# Reading a nanobody interface, one variant at a time

Target, a plastocyanin-like domain-containing protein from Candidatus Rokubacteria bacterium: MRVLLFFLLLVPGLGGCGRGGEVARKEFQLTLRQGALPADQQVIRVHQGDEVILRWTTDEPRSIHLHGHDIEKQLTPGAAVAMWFVARATGRFPIMLHGQQEGDEPILGYLEVYPR
Starting design, a nanobody, with residues counted straight along the chain: QVQLQESGGGLVQPGGSLRLSCAASGSTVSFDAWGWYRQDPGKGRELVALILKDGRATYAGSVKGRFTISRDNAKNTVYLEMSSLKPEDTAVYYCNAKLLSRNELLREFWGQGTQVTVSS

The predicted pose of the binder on its target:
Amino acid sequence: MRVLLFFLLLVPGLGGCGRGGEVARKEFQLTLRQGALPADQQVIRVHQGDEVILRWTTDEPRSIHLHGHDIEKQLTPGAAVAMWFVARATGRFPIMLHGQQEGDEPILGYLEVYPR
Amino acid sequence: QVQLQESGGGLVQPGGSLRLSCAASGSTVSFDAWGWYRQDPGKGRELVALILKDGRATYAGSVKGRFTISRDNAKNTVYLEMSSLKPEDTAVYYCNAKLLSRNELLREFWGQGTQVTVSS
């Protein structure tokens, strides 16, 4: 009786490492159009202790808030706006678009801060 | 125009010490943060140490306990005290200064780099 062995092919992730998973500078370009981010910009993954720079551009004036690091920025067309911080708290933090009505704060995406 | 000038690099034996300095000229503004970064040939720059306006510092894990960043606001200068140096600390070291304007635009200034070589 021959047992069929299924080999699961594990695709190794391609990750750049500096000196053994060191704290790094991470930069992200975020393009807000009609109050939304493209799908590939909606989750920002960093590690605890990283220096993080989120560079925002927008097609219309907007106000946004990053939870967990308590950063609020006004975005104006024609100029990039930087959120610069050190990612100290681990977790998953929503980035909110401020609406004109209380409770109208759509989620643009998330900052995910992983333990080192 | 703001210019950053590093000094204090050189050749040192393993276990040795160096003190890097970086002075800003062309402005009297107080920067929001200073940093030291290092780069191996053919690779990107990696963060070594960062110091905020309030004096809080962040270090790469590989240098924590061996390196100390400090700032002298009166001299518009940042320092990196490096001790217990290892061959893997060999790199070009760049200073960086950060300024957040009233318009919330991040401005960064970079030095030209100073070579640190740790070899017997």
């Amino acid at each position: 009786m021959r047992v069929l062995l299924f080999f699961l092919l594990l695709v190794p992730g391609l990750g750049g490492c500096g000196r053994g998973g060191e704290v790094a500078r991470k930069e992200f370009q975020l393009t807000l159009r009609q109050g939304a981010l493209p799908a590939d910009q909606q989750v920002i993954r960093v590690h605890q202790g990283d220096e993080v720079i989120l560079r925002w551009t927008t097609d219309e004036p907007r106000s946004i808030h990053l939870h967990g690091h308590d950063i609020e920025k006004q975005l104006t067309p024609g100029a990039a706006v930087a959120m610069w911080f050190v990612a100290r708290a681990t977790g998953r933090f929503p980035i909110m678009l401020h609406g004109q009505q209380e409770g109208d704060e759509p989620i643009l995406g998330y900052l995910e801060v992983y333990p080192r | 125009q703001v210019q950053l000038q590093e000094s204090g690099g050189g050749l040192v034996q393993p276990g040795g010490s160096l003190r890097l300095s970086c002075a800003a000229s062309g402005s009297t503004v107080s920067f929001d943060a200073w940093g030291w970064y290092r780069q191996d040939p053919g690779k990107g720059r990696e963060l070594v140490a960062l110091i905020l306006k309030d004096g809080r510092a962040t270090y790469a894990g590989s240098v924590k306990g061996r390196f100390t960043i400090s700032r002298d606001n009166a001299k518009n200068t940042v320092y990196l005290e490096m001790s217990s140096l290892k061959p893997e600390d060999t790199a070009v070291y760049y200073c960086n200064a950060k300024l957040l304007s009233r318009n919330e635009l991040l401005r960064e200034f970079w030095g030209q780099g100073t070579q640190v070589t740790v070899s017997s």

Every structure and every binding effect described here is computed; none has been measured.

## Variant 1

Q: The first template is the starting design. The edits are R56Q and Y59F in CDR2 and E108Q in CDR3. In the template, binder Arg56 sits near target Arg88, a like charge, and Tyr59 only grazes target Val23. Glu108 forms salt bridges with target Arg25 and Arg55, though target Glu51 is also close. Do R56Q, Y59F and E108Q together weaken or strengthen predicted binding to the target?

A: Weakens, by a wide margin in the prediction, so the template stays as it is. The model offers no reliable placement for this variant, so its new contacts can't be read. One likely factor is charge: glutamine is neutral and cannot keep Glu108's salt bridges. The three edits came together, so none can be blamed alone.

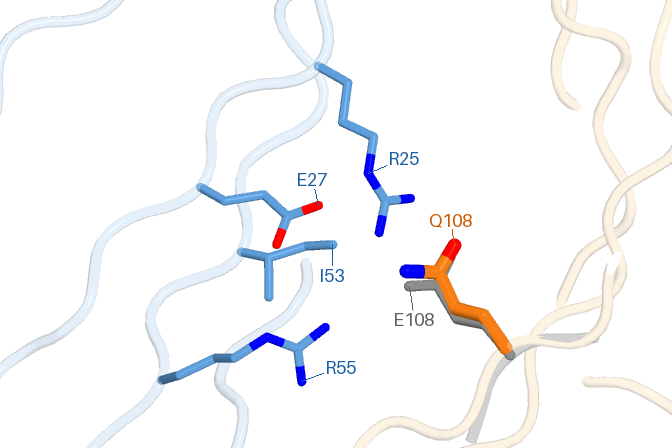
Close-up of E108Q laid onto the earlier design's pose, with target Arg25, Glu27, Ile53 and Arg55; the old side chain is gray, the new one orange and the target's residues blue. Dashes in these pictures mark polar contacts in a single prediction; only those that persist from model to model count as bonds in the text.

## Variant 2

Q: Two CDR3 edits are made to the same template: K98I and L106F. Binder Lys98 forms a salt bridge with target Glu51 and packs against target Trp84, with the like charge of Arg25 nearby. Leu106 packs against target Ile53, Ala82 and Trp84. Is predicted binding to the target diminished in the K98I, L106F variant?

A: Yes, strongly diminished, and the template is unchanged. Again there is no dependable model of how the variant sits. Isoleucine has no charge to offer Glu51, which may explain part of the loss, but the pair doesn't show what L106F does alone.

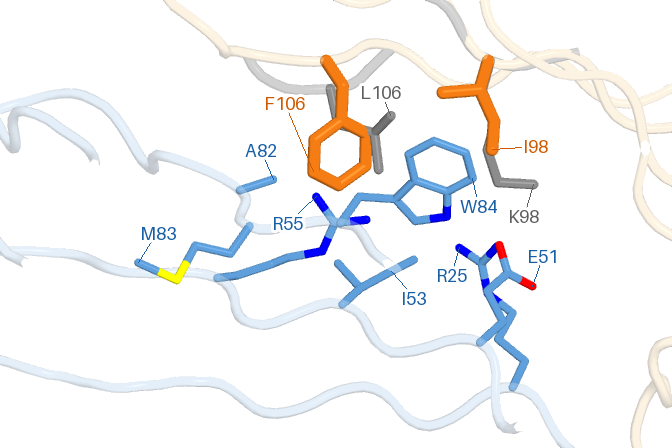
Close-up of K98I and L106F laid onto the earlier design's pose, with target Arg25, Glu51, Ile53, Arg55, Ala82, Met83 and Trp84.

## Variant 3

Q: The template now takes L50A in CDR2 and L105V in CDR3. Leu50 packs against target Trp84, and Leu105 packs against target Val81. Can you tell me whether L50A with L105V improves or worsens predicted binding to the target?

A: Worsens it, by a large predicted margin; the template carries on without these edits. The variant's position on the target is too uncertain to list new contacts. Both replacements are smaller than leucine, so less greasy surface is available to cover Trp84 and Val81. That is a plausible reason, not a proven one.

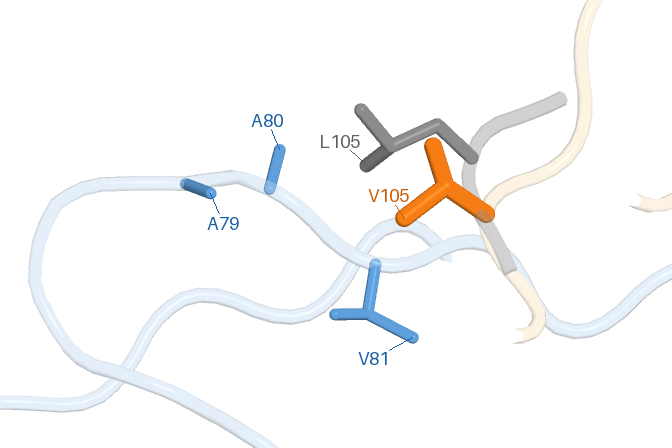
Close-up of L105V, with target Ala79, Ala80 and Val81.

## Variant 4

Q: Next come two more CDR3 edits, K98S and E104M. Lys98 has the salt bridge to target Glu51 and the packing on Trp84 described above, while Glu104 packs against target Lys73. Do K98S and E104M weaken or strengthen predicted binding to the target?

A: Weakens, again by a large predicted margin, and the template stands. No trustworthy arrangement emerges, so the new contacts remain unknown. Serine is small and uncharged, and so can replace neither the salt bridge nor the reach of lysine. E104M also removes a negative charge near Lys73, and the two effects can't be separated here.

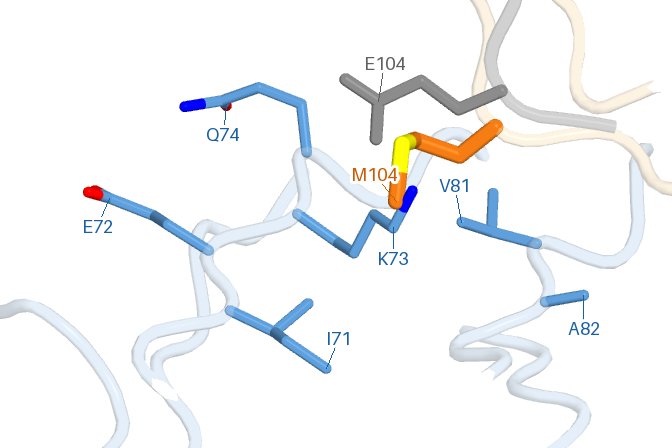
Close-up of E104M laid onto the earlier design's pose, with target Ile71, Glu72, Lys73, Gln74, Val81 and Ala82.

## Variant 5

Q: This variant pairs S30N in CDR1 with L106F in CDR3. Ser30 has no lasting contact with the target. Leu106 packs against target Ile53, Ala82 and Trp84. Is predicted binding to the target diminished in the S30N, L106F variant?

A: No; it is enhanced, by a clear predicted step, and both edits enter the template. Phe106 keeps Ala82 and Trp84 but gives up Ile53, Asn30 still touches nothing lastingly, and binder Tyr37 now also packs against target Glu51. These contacts don't clearly account for the gain, and neither edit can claim it alone.

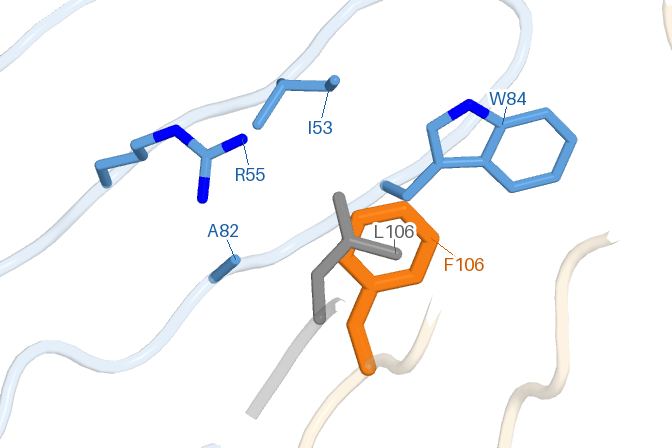
Close-up of L106F, with target Ile53, Arg55, Ala82 and Trp84.

## Variant 6

Q: The updated template receives F106W and E108L, both in CDR3. Phe106 packs against target Ala82 and Trp84. Glu108 forms a salt bridge with target Arg25, with Glu51 close by as a like charge. Can you tell me whether F106W with E108L improves or worsens predicted binding to the target?

A: Worsens it, and heavily, in the prediction; the template is kept. The model can't settle on a binding arrangement. Leucine has no charge with which to hold Arg25, a likely contributor that agrees with the earlier loss involving E108Q. What the larger tryptophan does is not isolated.

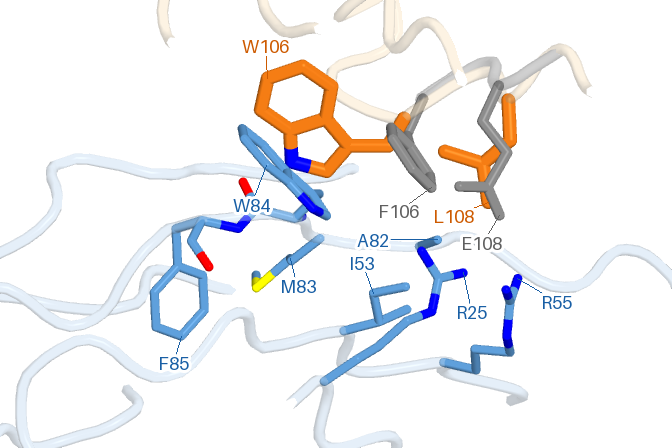
Close-up of F106W and E108L laid onto the earlier design's pose, with target Arg25, Ile53, Arg55, Ala82, Met83, Trp84 and Phe85.

## Variant 7

Q: The edits are L52D in CDR2, with S101K and E108Y in CDR3. Leu52 packs against target Trp84, Ser101 just brushes target Lys73, and Glu108 holds its salt bridge to target Arg25. Do L52D, S101K and E108Y together weaken or strengthen predicted binding to the target?

A: Weakens, plainly, in the prediction, so the template does not change. The binder settles in a different place: Asp52 forms a salt bridge with target Arg33 and packs on Gln34, Tyr108 packs on Arg62 and Gln100 and hydrogen-bonds to Arg62, and Lys101 has no lasting contact. A charged aspartate is probably a poor substitute for leucine against Trp84, and E108Y also removes the charge facing Arg25.

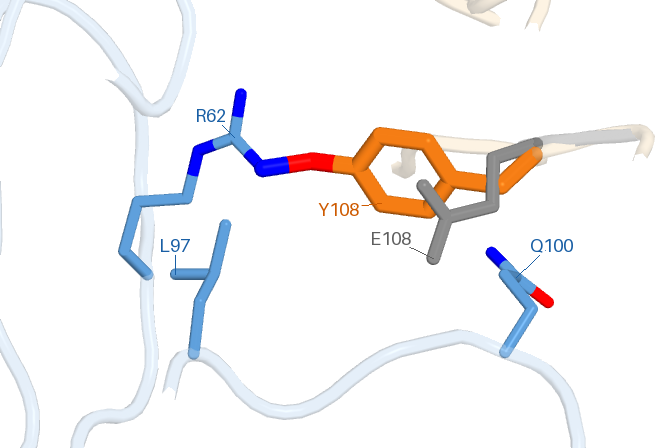
Close-up of E108Y, the old binder laid onto the new pose, with target Arg62, Leu97 and Gln100.

## Variant 8

Q: Two CDR2 edits are tried, L52F and Y59F. Leu52 packs against target Trp84, and Tyr59 lightly meets target Val23. Is predicted binding to the target diminished in the L52F, Y59F variant?

A: Yes, clearly diminished, and the template is retained. Phe52 still packs on Trp84 and Phe59 still only skims Val23. Elsewhere, Glu104 loses a backbone hydrogen bond to target Lys73, Leu105 picks up Ala80, and Glu108 now has Glu27 rather than Glu51 as its like-charged neighbor. The lost hydrogen bond may matter, but contact with Trp84 evidently isn't the whole story.

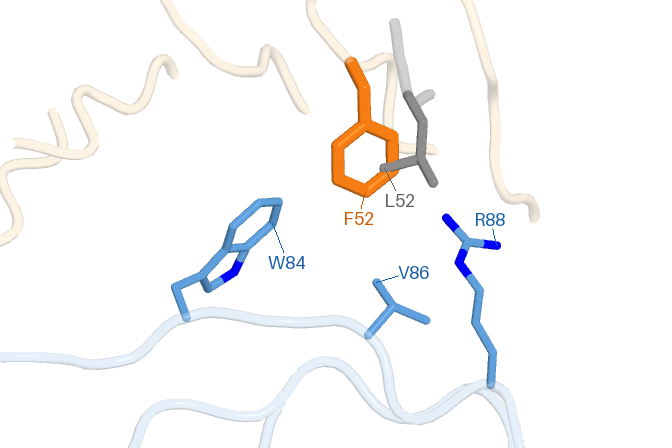
Close-up of L52F, with target Trp84, Val86 and Arg88.

## Variant 9

Q: Three edits go in: T28N in CDR1, and R102N and R107A in CDR3. Thr28 and Arg107 have no lasting target contact, while Arg102 scarcely reaches target Glu72. Can you tell me whether T28N, R102N and R107A together improve or worsen predicted binding to the target?

A: Improves it, by a clear predicted step, and all three edits join the template. The binder shifts. The backbone of Asn102 now hydrogen-bonds to target Lys73, while unedited Asn103 packs on Ile71 and pairs backbone to backbone with Trp84. Leu47 gains Val23, but Ala33 leaves Trp84 and Tyr37 loses a hydrogen bond to Arg25 and its packing on Glu51. The new CDR3 hydrogen bonds may outweigh those losses; the share of each edit is unknown.

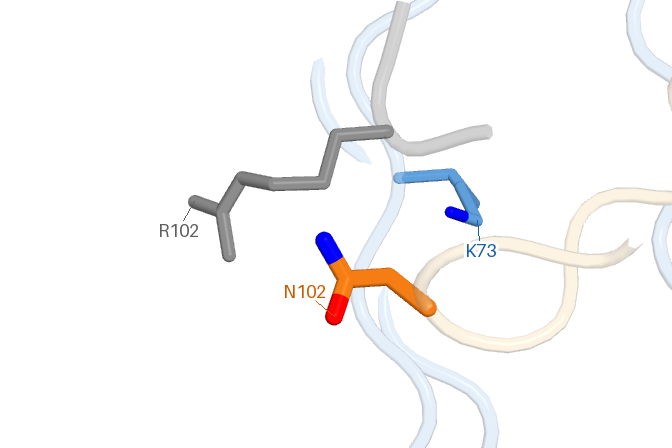
Close-up of R102N, the old binder laid onto the new pose, with target Lys73.

## Variant 10

Q: The new template takes T58Y in CDR2 and F106L in CDR3. Thr58 makes only slight contact with target Gly49 and Val86. Since the shift, Phe106 has no lasting contact. Do T58Y and F106L weaken or strengthen predicted binding to the target?

A: Strengthens, again by a clear predicted step, so both edits are carried forward. Tyr58 packs on target Val86 and hydrogen-bonds to Arg88; Leu106 remains without lasting contact, and Leu47 drops Val23. Tyrosine's larger, aromatic side chain, with its polar hydroxyl, plausibly helps, although F106L arrived with it.

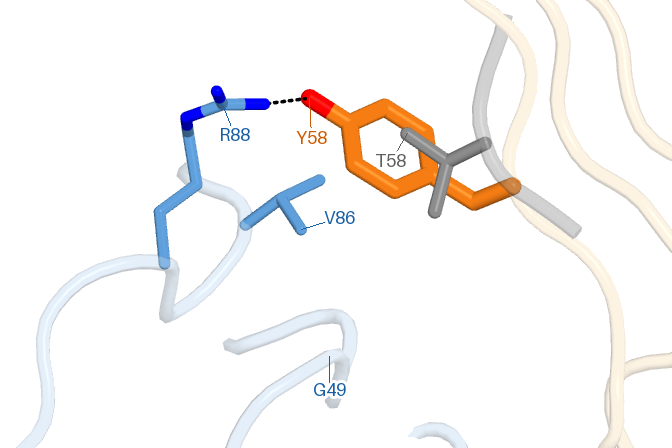
Close-up of T58Y, with target Gly49, Val86 and Arg88.

## Variant 11

Q: L52F in CDR2 is now combined with E104N in CDR3. Leu52 packs against target Trp84, and Glu104 packs against target Val81. Is predicted binding to the target diminished in the L52F, E104N variant?

A: Yes, clearly diminished, and the template remains. Phe52 keeps Trp84, and Asn104 keeps Val81 while its side chain adds a hydrogen bond to the backbone of Ala82. But the binder shifts: Tyr37 trades Arg25 for Glu51, Arg56 moves away from Arg88, and Tyr58 loses its hydrogen bond to Arg88. That last loss may outweigh the local gain.

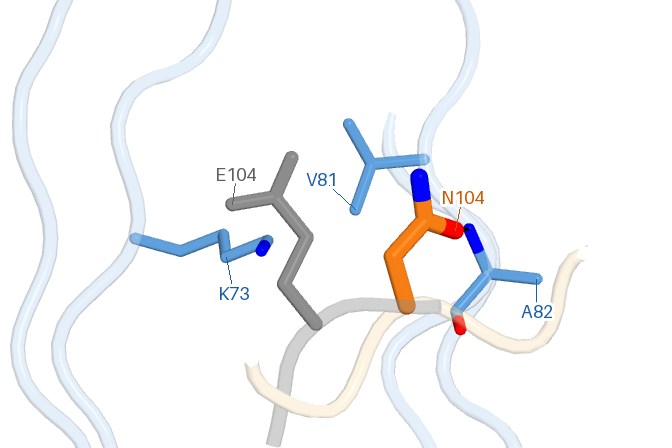
Close-up of E104N, with target Lys73, Val81 and Ala82.

## Variant 12

Q: The edits are R56S in CDR2, with L100V and N103V in CDR3. Arg56 lies near target Arg88, a like charge. Leu100 packs on target Trp84. Asn103 packs on Ile71 and hydrogen-bonds to the backbone of Trp84 through both its own backbone and its side chain. Can you tell me whether R56S, L100V and N103V together improve or worsen predicted binding to the target?

A: Worsens it, by a large predicted margin; the template is untouched. Ser56 has no lasting contact, Val100 scarcely meets Lys73, and Val103 barely reaches Val81. Ala33 and Leu106 gain Trp84, and Leu106 also gains Ile53, but Tyr37 leaves Arg25, and the backbone hydrogen bonds of Asn102 to Lys73 and Leu105 to Ala82 vanish. Valine's side chain cannot hydrogen-bond as asparagine's does, which is one likely cause among several.

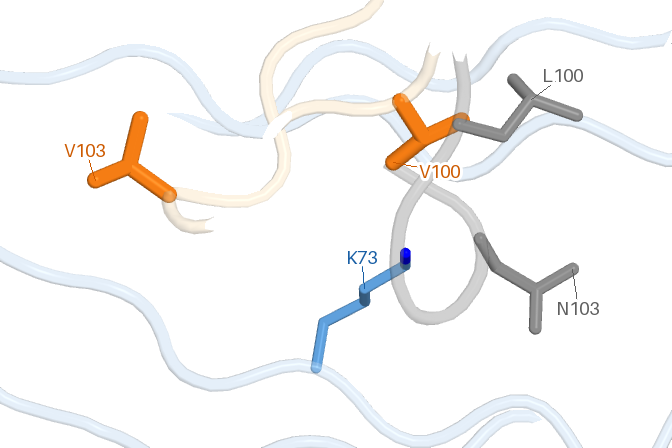
Close-up of L100V and N103V, the old binder laid onto the new pose, with target Lys73.

## Variant 13

Q: Three positions return to their starting residues: N30S in CDR1, Y58T in CDR2 and N102R in CDR3. Asn30 has no lasting contact, Tyr58 packs on target Val86 and hydrogen-bonds to Arg88, and the backbone of Asn102 hydrogen-bonds to Lys73. Do N30S, Y58T and N102R together weaken or strengthen predicted binding to the target?

A: Weakens, heavily, in the prediction, so the template keeps its own residues. Thr58 only grazes Val23, Gly49 and Val86, while Ser30 and Arg102 hold nothing lastingly. The binder shifts; Tyr37 leaves Arg25, Leu100 leaves Trp84 and Asn103 leaves Ile71, despite new contacts from Ala33, Glu104 and Leu106. Arginine's bulk and charge near Lys73 may disturb this part of CDR3, but the trio doesn't prove it.

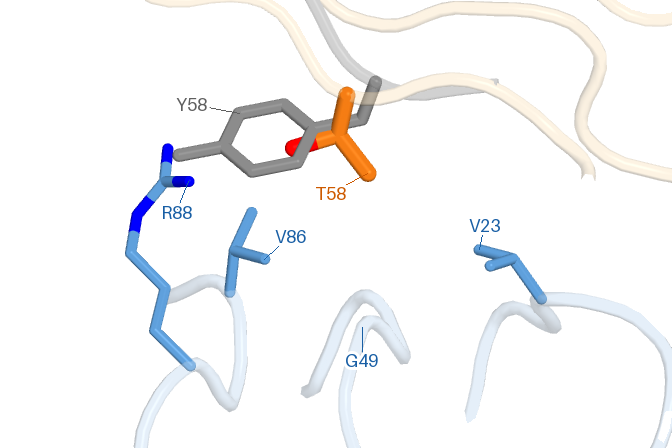
Close-up of Y58T, with target Val23, Gly49, Val86 and Arg88.

## Variant 14

Q: Here Y58T returns alongside R56S in CDR2 and S101R in CDR3. Tyr58 has its contacts with target Val86 and Arg88, Arg56 sits near the like-charged Arg88, and Ser101 only touches Lys73 in passing. Is predicted binding to the target diminished in the R56S, Y58T, S101R variant?

A: No, it is undiminished: the prediction is about level, and the template is not replaced. Thr58 barely meets Arg88 and Ser56 touches nothing lastingly, but the backbone of Arg101 hydrogen-bonds to Lys73. Tyr37 gains Glu51 and Leu47 gains Val23, while Leu52 loses Trp84. Gains and losses may simply offset each other.

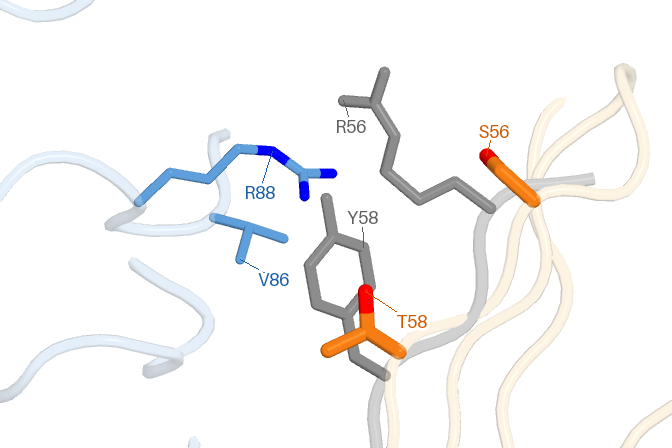
Close-up of R56S and Y58T, with target Val86 and Arg88.

## Variant 15

Q: The edits are L100I and N102T, both in CDR3. Leu100 packs on target Trp84, and the backbone of Asn102 hydrogen-bonds to target Lys73. Can you tell me whether L100I with N102T improves or worsens predicted binding to the target?

A: Worsens it, by a large predicted margin, and the template stays. Ile100 only brushes Lys73 and Thr102 has no lasting contact. As the binder shifts, unedited Asn103 loses Ile71 and its hydrogen bonds to Trp84; Ala33 on Trp84, Tyr37 to Arg25 and Leu106 on Ile53 are the gains. Isoleucine's branched shape may fit less well than leucine's, but the edits can't be separated.

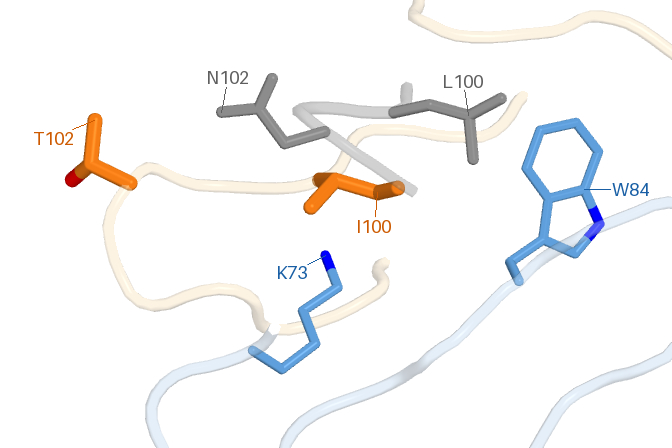
Close-up of L100I and N102T, with target Lys73 and Trp84.

## Variant 16

Q: Two leucines become aromatic: L52Y in CDR2 and L100F in CDR3. Both pack on target Trp84. Do L52Y and L100F weaken or strengthen predicted binding to the target?

A: Weakens, by a large predicted margin, so neither edit is kept. Tyr52 and Phe100 both still pack on Trp84. Tyr37 swaps Arg25 for Glu51, Leu47 gains Val23, and Tyr58 gives up Arg88 for a hydrogen bond to the backbone of Gly49. The extra bulk may disturb the fit, but the contacts don't explain so large a loss.

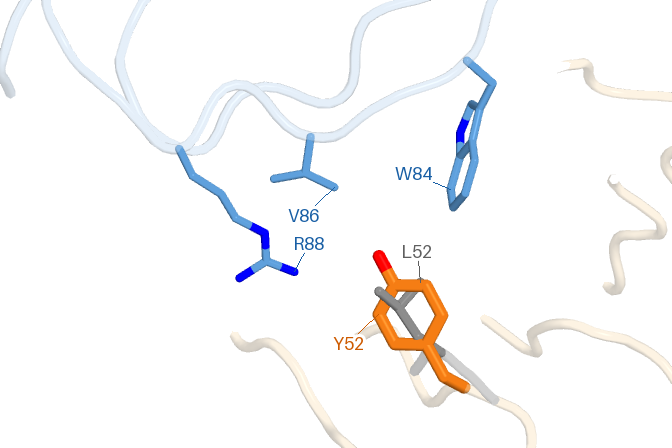
Close-up of L52Y, with target Trp84, Val86 and Arg88.

## The overall best

The best design is the template set by variant 10, predicted to bind far better than the starting design. It carries T28N, S30N, T58Y, R102N and R107A, with Leu106 back at its starting identity: QVQLQESGGGLVQPGGSLRLSCAASGSNVNFDAWGWYRQDPGKGRELVALILKDGRAYYAGSVKGRFTISRDNAKNTVYLEMSSLKPEDTAVYYCNAKLLSNNELLAEFWGQGTQVTVSS

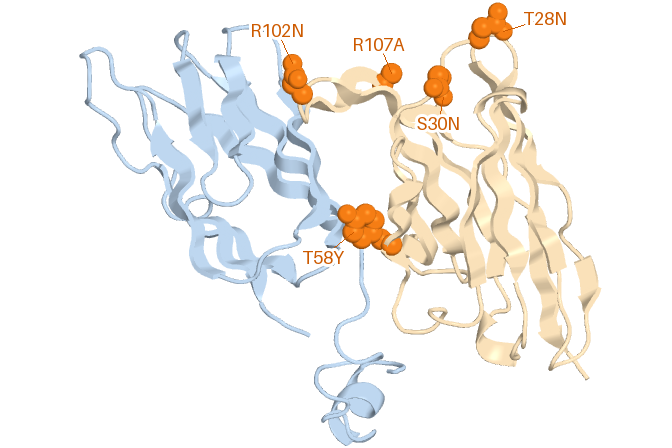
The whole final complex, target pale blue and binder pale orange, with the side chains that differ from the start as orange spheres.

## What this target wants from a binder

The predictions favor a greasy center flanked by matched charges. Target Trp84 is the hub, met by binder Leu50, Leu52 and Leu100. They favor leucine at all three: smaller, charged, branched or aromatic replacements all sat in losing variants, even where contact with Trp84 survived. Yet Leu52 lost that contact in variant 14 without a predicted penalty, so the contact itself may be dispensable.

At the charged edge, the predictions favor a negative Glu108 for target Arg25 and a positive Lys98 for target Glu51. Every replacement tried at either position lost, though always beside other edits.

In CDR3, asparagine looks best at 102 and 103, where hydrogen bonds reach Lys73 and the backbone of Trp84. Arginine or threonine at 102, and valine at 103, are best avoided. Glu104 is also safer kept, since methionine and asparagine both appeared in losing variants.

Tyr58 is favored for Val86 and Arg88 but seems replaceable, given the level result with threonine in variant 14. Position 106 tolerates leucine or phenylalanine; tryptophan appeared only in a losing pair. The gains that came with T28N, S30N and R107A have no direct contact to explain them, so those edits are weaker lessons to carry elsewhere.